Nanobody mutations against a Paenibacillus DUF1934 domain-containing protein

The surface that the nanobody covers on this DUF1934 domain-containing protein from Paenibacillus is made mostly of β-strands, with a few adjoining loops. Aromatic and aliphatic side chains lie there among serines and glutamates.

Target sequence: MSVWSPVKLQIHSVADGEKVNQQVVGEALRKGNALYIRYVEEEQLPGSEPIRNTVKITDHSVKLIRHGGVESEQTFEQGKRLPGFYRSPYSSFALSTDTKELSLSLSNLSGKISFSYDLYVFEEQSGQLSISIEIQEDQ

Starting nanobody (VHH): QVQLVESGGGLVQPGGSLRLSCAASRSLSRAFYVGWYRQAPGKERESVASHRRSQSPEYADSVKGRFTISRDNAKNTVYLQMNSLKPEDTAVYYCTTFDPIMEMDSWGQGTQVTVSS

Folding the sequences together gives this model.
Amino acid sequence: MSVWSPVKLQIHSVADGEKVNQQVVGEALRKGNALYIRYVEEEQLPGSEPIRNTVKITDHSVKLIRHGGVESEQTFEQGKRLPGFYRSPYSSFALSTDTKELSLSLSNLSGKISFSYDLYVFEEQSGQLSISIEIQEDQ
Amino acid sequence: QVQLVESGGGLVQPGGSLRLSCAASRSLSRAFYVGWYRQAPGKERESVASHRRSQSPEYADSVKGRFTISRDNAKNTVYLQMNSLKPEDTAVYYCTTFDPIMEMDSWGQGTQVTVSS
């Protein structure tokens, strides 16, 4: 059976010139034609369950899946605007992401993914974002 | 995480006015959405007023013409001016925002408004 392997993640997010950097430990698994990354987010809603993030990476797409304190799903494929959602105990938003660039440079369980996109909330453009995730197998 | 603190609630007679304030711990300039919700005893939470960053404010039909949402970005504060209050406006009022970078909403603890003779 496939086994999740420990990884170190450096997550860099940029929106409208504002930067957020995160360094977390997580786990990675290759299954089929996908690389799966999972980790627990550092921030959480007060009194809520931790937020568990799963990133599914295929040859042409990235999917971000969040469970726990919030529920969310967003899919990124270059040149496409794809639907998603965000749901918390307090709010529910229809999302969509119009992916401008998607770059994948992966070898086994390590490497870098980057994508930039326009975020829409209820069909209103909310911002332009770039995310990069550097994945390092933890020996 | 943005911390939100509501204030300005209280007991008021029918026909009276109150101004609610919601102080944010960080800048609200990038917030996609600011809003006020209320929850009366035994009822579900309902939206009262909202303001999406690039649109005019929206209001529940039951409060149109009586309530006004506004914000003061220099003070990181959202307001709800409530005029011509009715007993059915009695509820706990909550302020909320949504941060598109963190993709997380924030809510305060609420402030009680009671409209009674």

Residues are numbered sequentially along each chain, without an antibody numbering scheme. Every structure and outcome here is a computed prediction of the interface, and none is a laboratory measurement.

At the start, the binder's CDR3 runs from target Ala15 and Glu18, past Glu43 and Arg66, to Tyr86, Ser88, Ser91 and Phe93. CDR1 and CDR2 meet the target around Val121 to Ser126, and framework residues rest on target Tyr90. Mutations are always in the binder, and each mutant is compared with the parent sequence, the best design up to that point.

Arg52→Lys, in CDR2, is predicted to leave binding about the same. The arginine lies against target Phe122, which the lysine only grazes, and binder Ser54 loses its hydrogen bond to target Glu124. Neither loss seems costly, and the parent sequence stays.

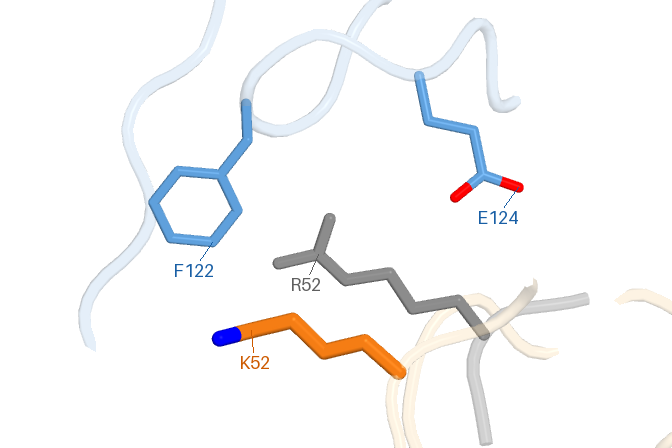
Arg52→Lys beside target Phe122 and Glu124, with the old side chain gray, the new one orange and target residues blue, as in all the close-ups. Throughout, dashed lines are the polar contacts of just the one model drawn; the text counts only contacts that most of the models share.

Arg26→Phe + Arg30→Ser + Gln55→Leu + Phe98→Leu is predicted to impair binding and is set aside. In the parent sequence, Arg26 hardly reaches target Glu43, Arg30 forms a salt bridge with target Glu18, Gln55 hydrogen-bonds to target Glu124, and Phe98 sits on target Tyr86 and Phe93. The mutant cannot be placed reliably on the target, and no single mutation can be blamed.

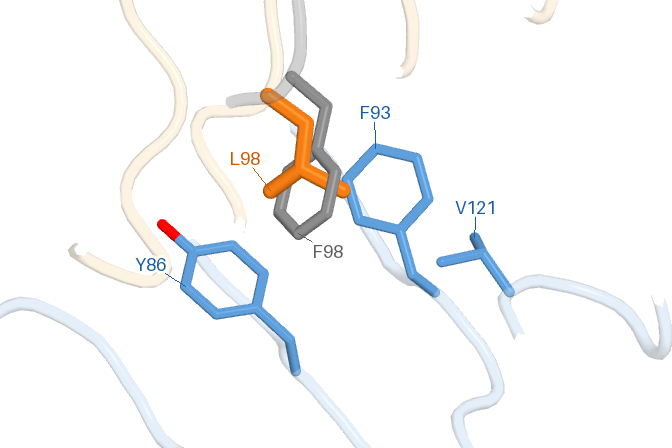
Phe98→Leu with target Tyr86, Phe93 and Val121.

With Ser54→Lys, in CDR2, predicted binding hardly changes. The serine's hydrogen bond to target Glu124 disappears, and the lysine finds no lasting partner despite its complementary charge. Binder Arg52 also leaves target Phe122. Serine is kept.

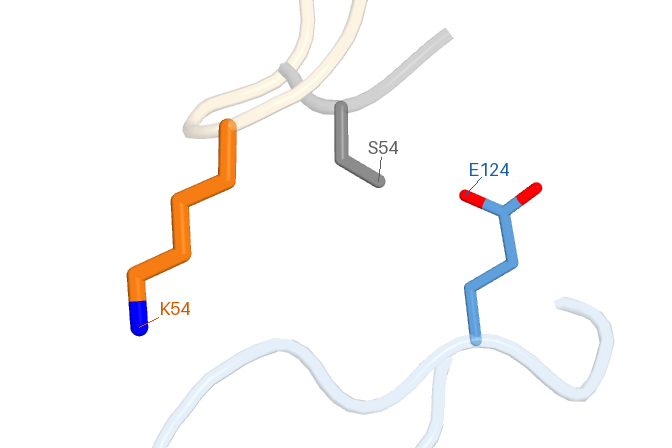
Ser54→Lys near target Glu124.

Ser54→Arg likewise makes no appreciable difference to predicted binding and is not adopted. Arginine also gives up the bond to target Glu124 without settling elsewhere, which suggests that this bond is dispensable.

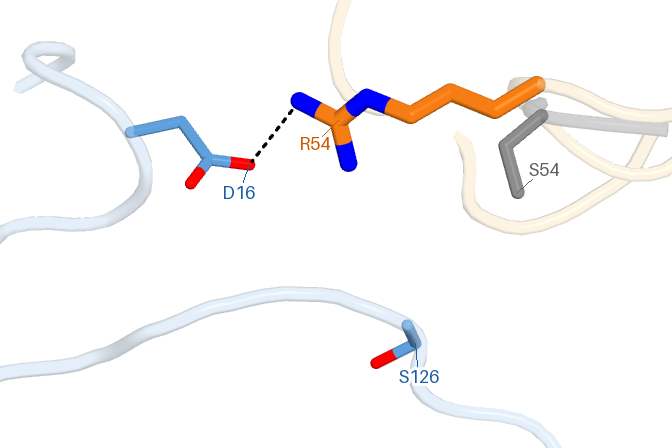
Ser54→Arg with target Asp16 and Ser126, the old binder laid onto the new pose.

Ile101→Leu, in CDR3, is predicted to improve binding. Isoleucine touches target Ala15 and Glu18, while leucine also reaches Ser13, Val14 and Val20. Branching one carbon farther from the backbone probably lets it lie more fully across these strands. Binder Arg30 gains a salt bridge to target Asp16, and binder Tyr33 a hydrogen bond to target Ser91. This mutant becomes the parent sequence.

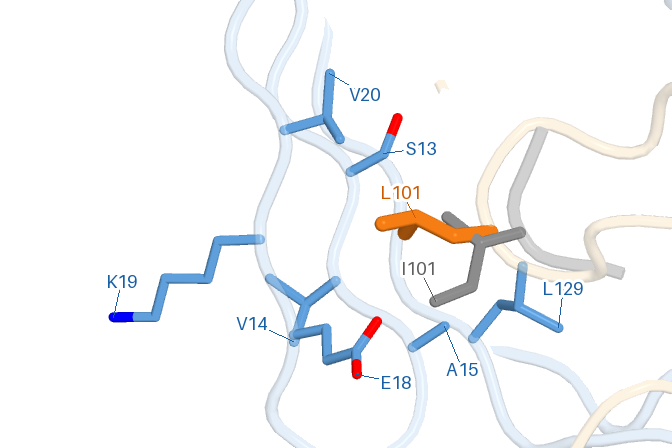
Ile101→Leu among target Ser13, Val14, Ala15, Glu18, Val20 and Leu129.

Asp105→Phe, also in CDR3, leaves predicted binding roughly level. Aspartate hydrogen-bonds to target Tyr86, Ser88 and Ser91, whereas phenylalanine packs against Tyr86, Ser91 and Phe93. Aromatic contact may compensate for the lost bonds. Binder Arg30 lets go of target Asp16, and the mutation is not kept.

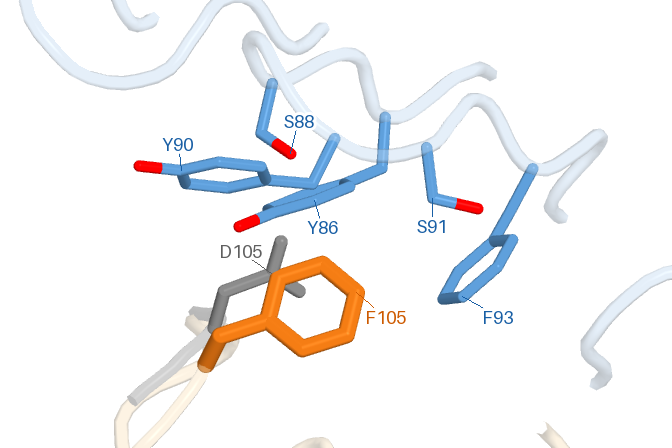
Asp105→Phe with target Tyr86, Ser88, Tyr90, Ser91 and Phe93.

Asp105→Arg is predicted to impair binding severely and is dropped. No dependable binding mode emerges, so the arginine's contacts are unknown. A long, positive side chain plausibly can neither accept hydrogen bonds from the target's hydroxyls, as aspartate does, nor replace them with phenylalanine's kind of packing.

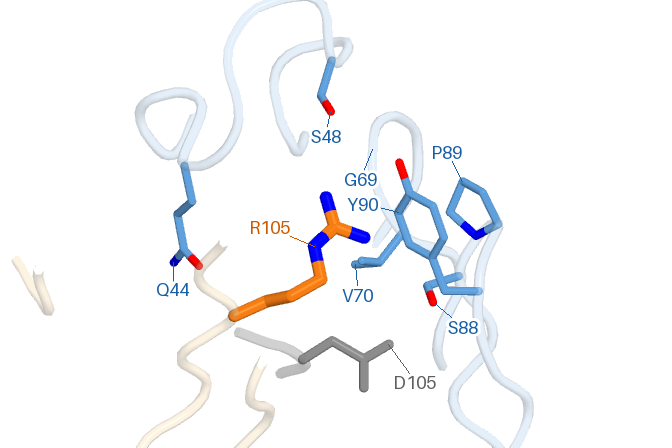
Asp105→Arg with target residues including Ser88, Pro89 and Tyr90.

A large loss of predicted binding also follows Arg52→Gly + Phe98→Ser + Met104→Phe + Asp105→Asn. These mutations alter the residues that meet target Phe122, the Tyr86 and Phe93 rings, Glu43 and Leu45, and the hydroxyl cluster around Ser88, respectively. The mutant's placement is too uncertain to separate their effects, and the parent sequence stands.

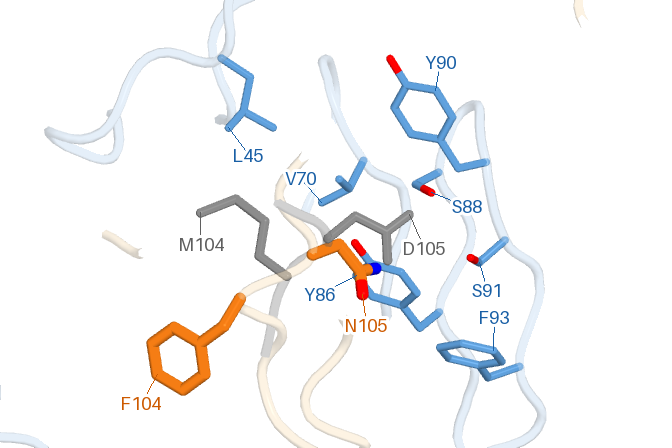
Asp105→Asn + Met104→Phe near target Leu45, Tyr86, Ser88 and Ser91, the mutant laid onto the earlier design's pose.

Arg52→Tyr is predicted to improve binding and is carried forward. Arginine contacts only target Phe122, but tyrosine meets Phe93 as well, and a ring probably suits this aromatic patch. Binder Met104 picks up target Gln44, while the hydrogen bonds from binder Tyr33 and Arg45 to target Ser91 and Tyr90 are lost.

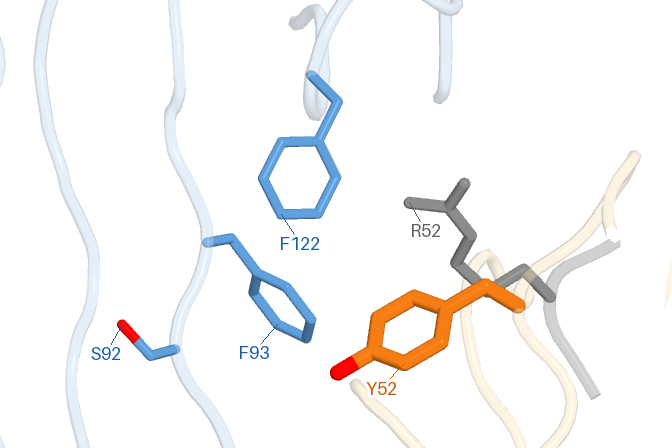
Arg52→Tyr with target Ser92, Phe93 and Phe122.

Tyr33→Leu + Ser54→Asp + Leu101→Met + Asp105→Phe is predicted to impair binding greatly and is discarded. Leu33 still touches target Phe93, but Asp54 puts a negative charge beside target Glu124. Met101 slides off target Ser13, Val14 and Val20 toward Asp16 and Leu129, and Phe105 again trades hydrogen bonds for packing. Charge repulsion and the displaced side chain at 101 are plausible causes, though neither is tested alone.

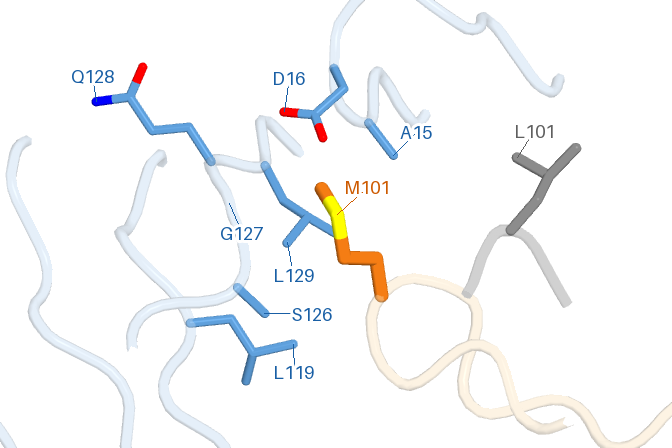
Leu101→Met with target Ala15, Asp16, Gly127 and Leu129, the old binder laid onto the new pose.

Met104→Gly, in CDR3, is predicted to impair binding, so methionine stays. Its side chain lies along target Glu43 and Gln44, whereas glycine only brushes target Tyr86, and binder Met102 comes away from Glu43 too. Removing the side chain probably leaves a gap and loosens the loop.

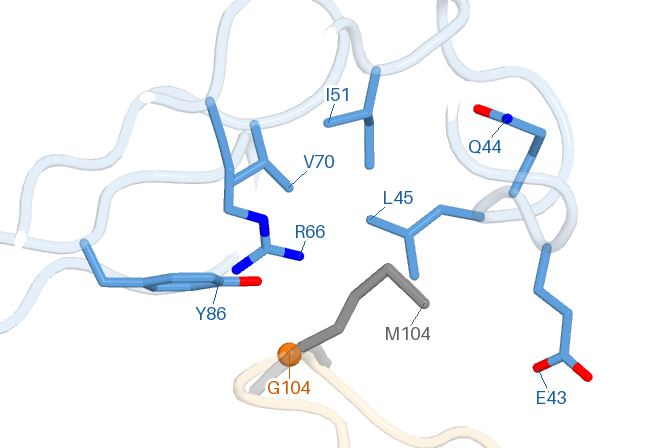
Met104→Gly with target Glu43, Gln44, Leu45 and Tyr86.

For Arg30→Lys + Phe98→Leu + Leu101→Met + Asp105→Ser, predicted binding is weaker, and none of the mutations is retained. Lys30 touches target Asp16 without the salt bridge, Leu98 keeps target Tyr86 and Phe93, and Met101 loses target Val14 and Glu18. Ser105 makes none of aspartate's hydrogen bonds. The whole binder also shifts, which further obscures each mutation's share.

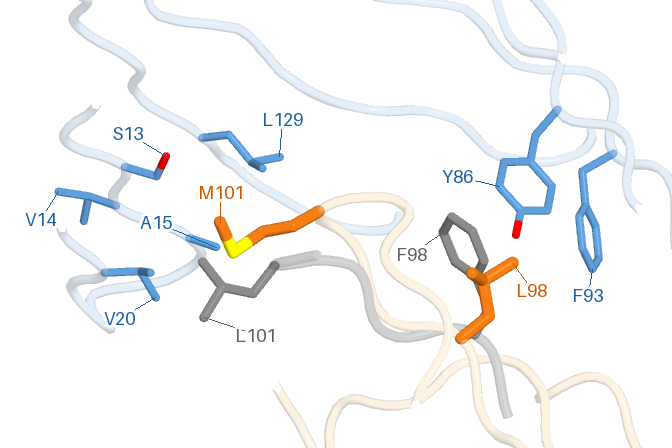
Leu101→Met + Phe98→Leu with target Ser13, Ala15, Val20, Tyr86 and Phe93.

Arg30→Leu + Phe32→Tyr + Tyr33→Gln + Asp105→Glu is predicted to improve binding substantially and gives the new parent sequence. In CDR1, Leu30 gives up the salt bridge to target Asp16, Gln33 largely withdraws from target Phe93, and Tyr32 adds target Glu124 to its contacts with Phe93, Val121 and Phe122. Glu105 keeps the side-chain hydrogen bonds to target Tyr86, Ser88 and Ser91, and also reaches Tyr90 and the Ser91 backbone. Its extra length may fit this site better, but the gain belongs to the set as a whole. Elsewhere, binder Met102 gains a backbone hydrogen bond to target Arg66, Met104 reaches target Ile51, and Tyr52 leaves target Phe93 and Phe122.

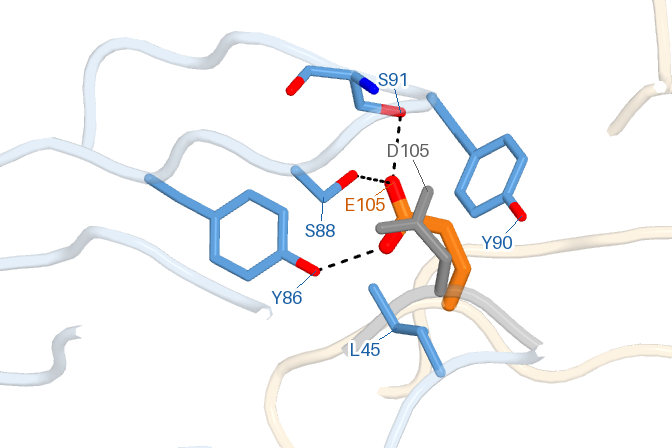
Asp105→Glu with target Leu45, Tyr86, Ser88, Tyr90 and Ser91.

Tyr52→Ile is predicted to impair binding. The tyrosine now has no persistent target contact and isoleucine only skims target Phe122, so direct contacts do not explain the result. Binder Tyr32 does lose Phe122, hinting at an indirect effect. Tyrosine is retained.

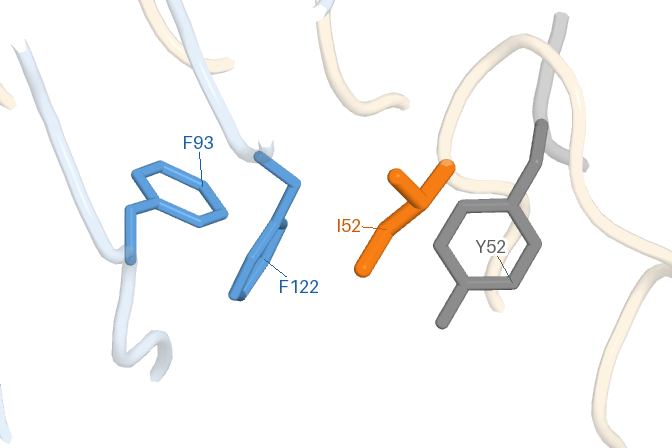
Tyr52→Ile near target Phe93 and Phe122.

Predicted binding also falls with Arg53→Glu, in CDR2, which is not kept. Arginine forms a salt bridge with target Glu124 and a hydrogen bond to the target's Gln125 backbone. Glutamate makes neither and is probably repelled by Glu124. The salt bridge between binder Arg26 and target Glu18 breaks as well.

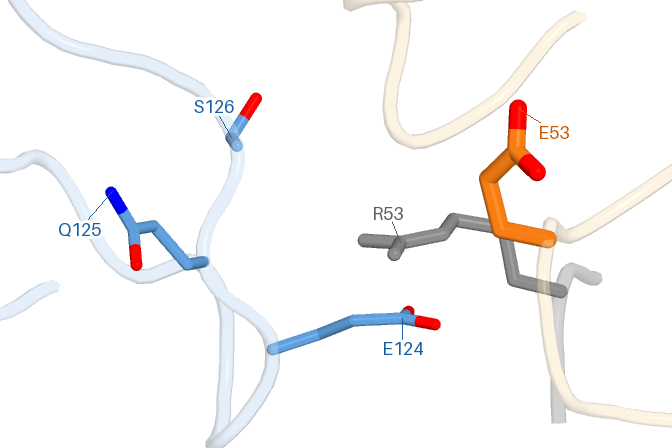
Arg53→Glu with target Glu124, Gln125 and Ser126.

Arg26→Phe + Leu30→Thr + Pro100→Phe + Leu101→Gly is predicted to impair binding sharply, leaving the parent sequence in place. Phe26 loses the salt bridge to target Glu18, which Thr30 now touches. Phe100 settles against target Asp16, Leu119, Ser126 and Gly127, while Gly101 gives up nearly all of leucine's packing. Binder Arg53 also loses its salt bridge to target Glu124. The new ring apparently cannot offset these combined losses.

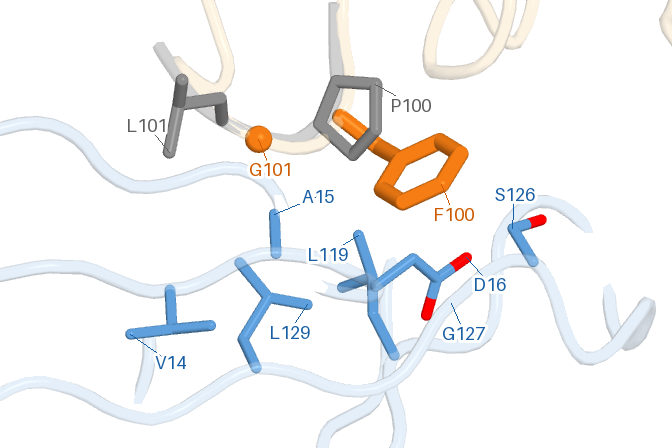
Leu101→Gly + Pro100→Phe with target Val14, Ala15, Asp16, Leu119, Ser126 and Leu129.

Pro100→Leu alone, in CDR3, is predicted to be about neutral. Proline sits at the edge of contact with target Leu119, Ser126 and Leu129, and leucine rests on Ser126. Binder Leu30 gains target Ala15 and Asp16 while Arg26 loses target Glu18, so the changes may cancel. Proline stays.

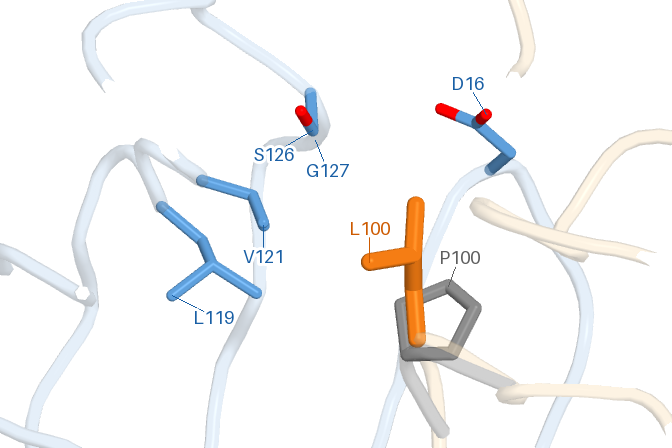
Pro100→Leu with target Asp16, Leu119, Val121 and Ser126.

Phe98→Tyr, in CDR3, is predicted to impair binding and is not adopted. Both rings contact target Tyr86 and Phe93, but tyrosine loses Val121, and binder Met104 and Glu105 lose packing on target Tyr86 and Tyr90, respectively. The added hydroxyl probably fits poorly in this largely nonpolar site.

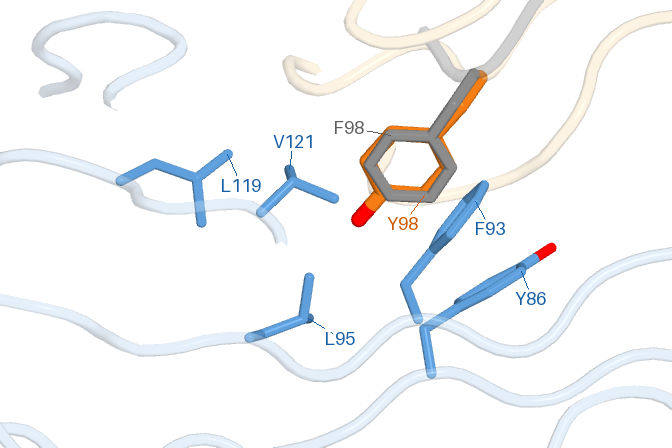
Phe98→Tyr with target Tyr86, Phe93, Leu95, Leu119 and Val121.

The best design overall carries Arg30→Leu + Phe32→Tyr + Tyr33→Gln + Arg52→Tyr + Ile101→Leu + Asp105→Glu. Its interface is modelled with confidence, and it is predicted to bind much better than the starting nanobody.

Final sequence: QVQLVESGGGLVQPGGSLRLSCAASRSLSLAYQVGWYRQAPGKERESVASHYRSQSPEYADSVKGRFTISRDNAKNTVYLQMNSLKPEDTAVYYCTTFDPLMEMESWGQGTQVTVSS

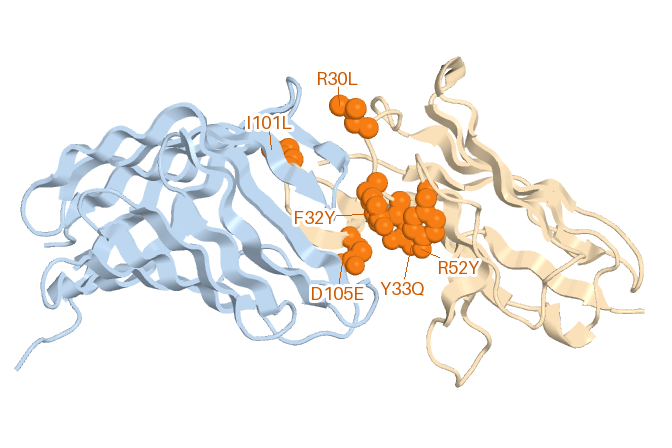
The final complex, with the target pale blue, the binder pale orange and the side chains that differ from the start as orange spheres.

The predictions favor a binder whose CDR3 carries most of the interface. They prefer leucine at 101 across target Ser13 to Val20, phenylalanine at 98 on target Tyr86, Phe93 and Val121, and methionine's bulk at 104 by target Glu43 and Leu45. At 105 they favor an acidic side chain among the hydroxyls of target Tyr86, Ser88 and Ser91, with glutamate in the best design, although phenylalanine is tolerated as a single mutation. Binder Met102 and Glu103 hold target Arg66 through backbone hydrogen bonds, and framework Tyr37 and Trp107 cover target Tyr90, but these positions are untested.

Around target Phe122 and Glu124, the favored arrangement has aromatic residues at binder positions 32 and 52 and arginine at 53, while 54 tolerates positive side chains and 100 accepts leucine. The predictions argue against negative charge near target Glu124, arginine at 105, a hydroxyl on the ring at 98, and stripping away the side chain at 104 or, on evidence from a combined mutant, at 101.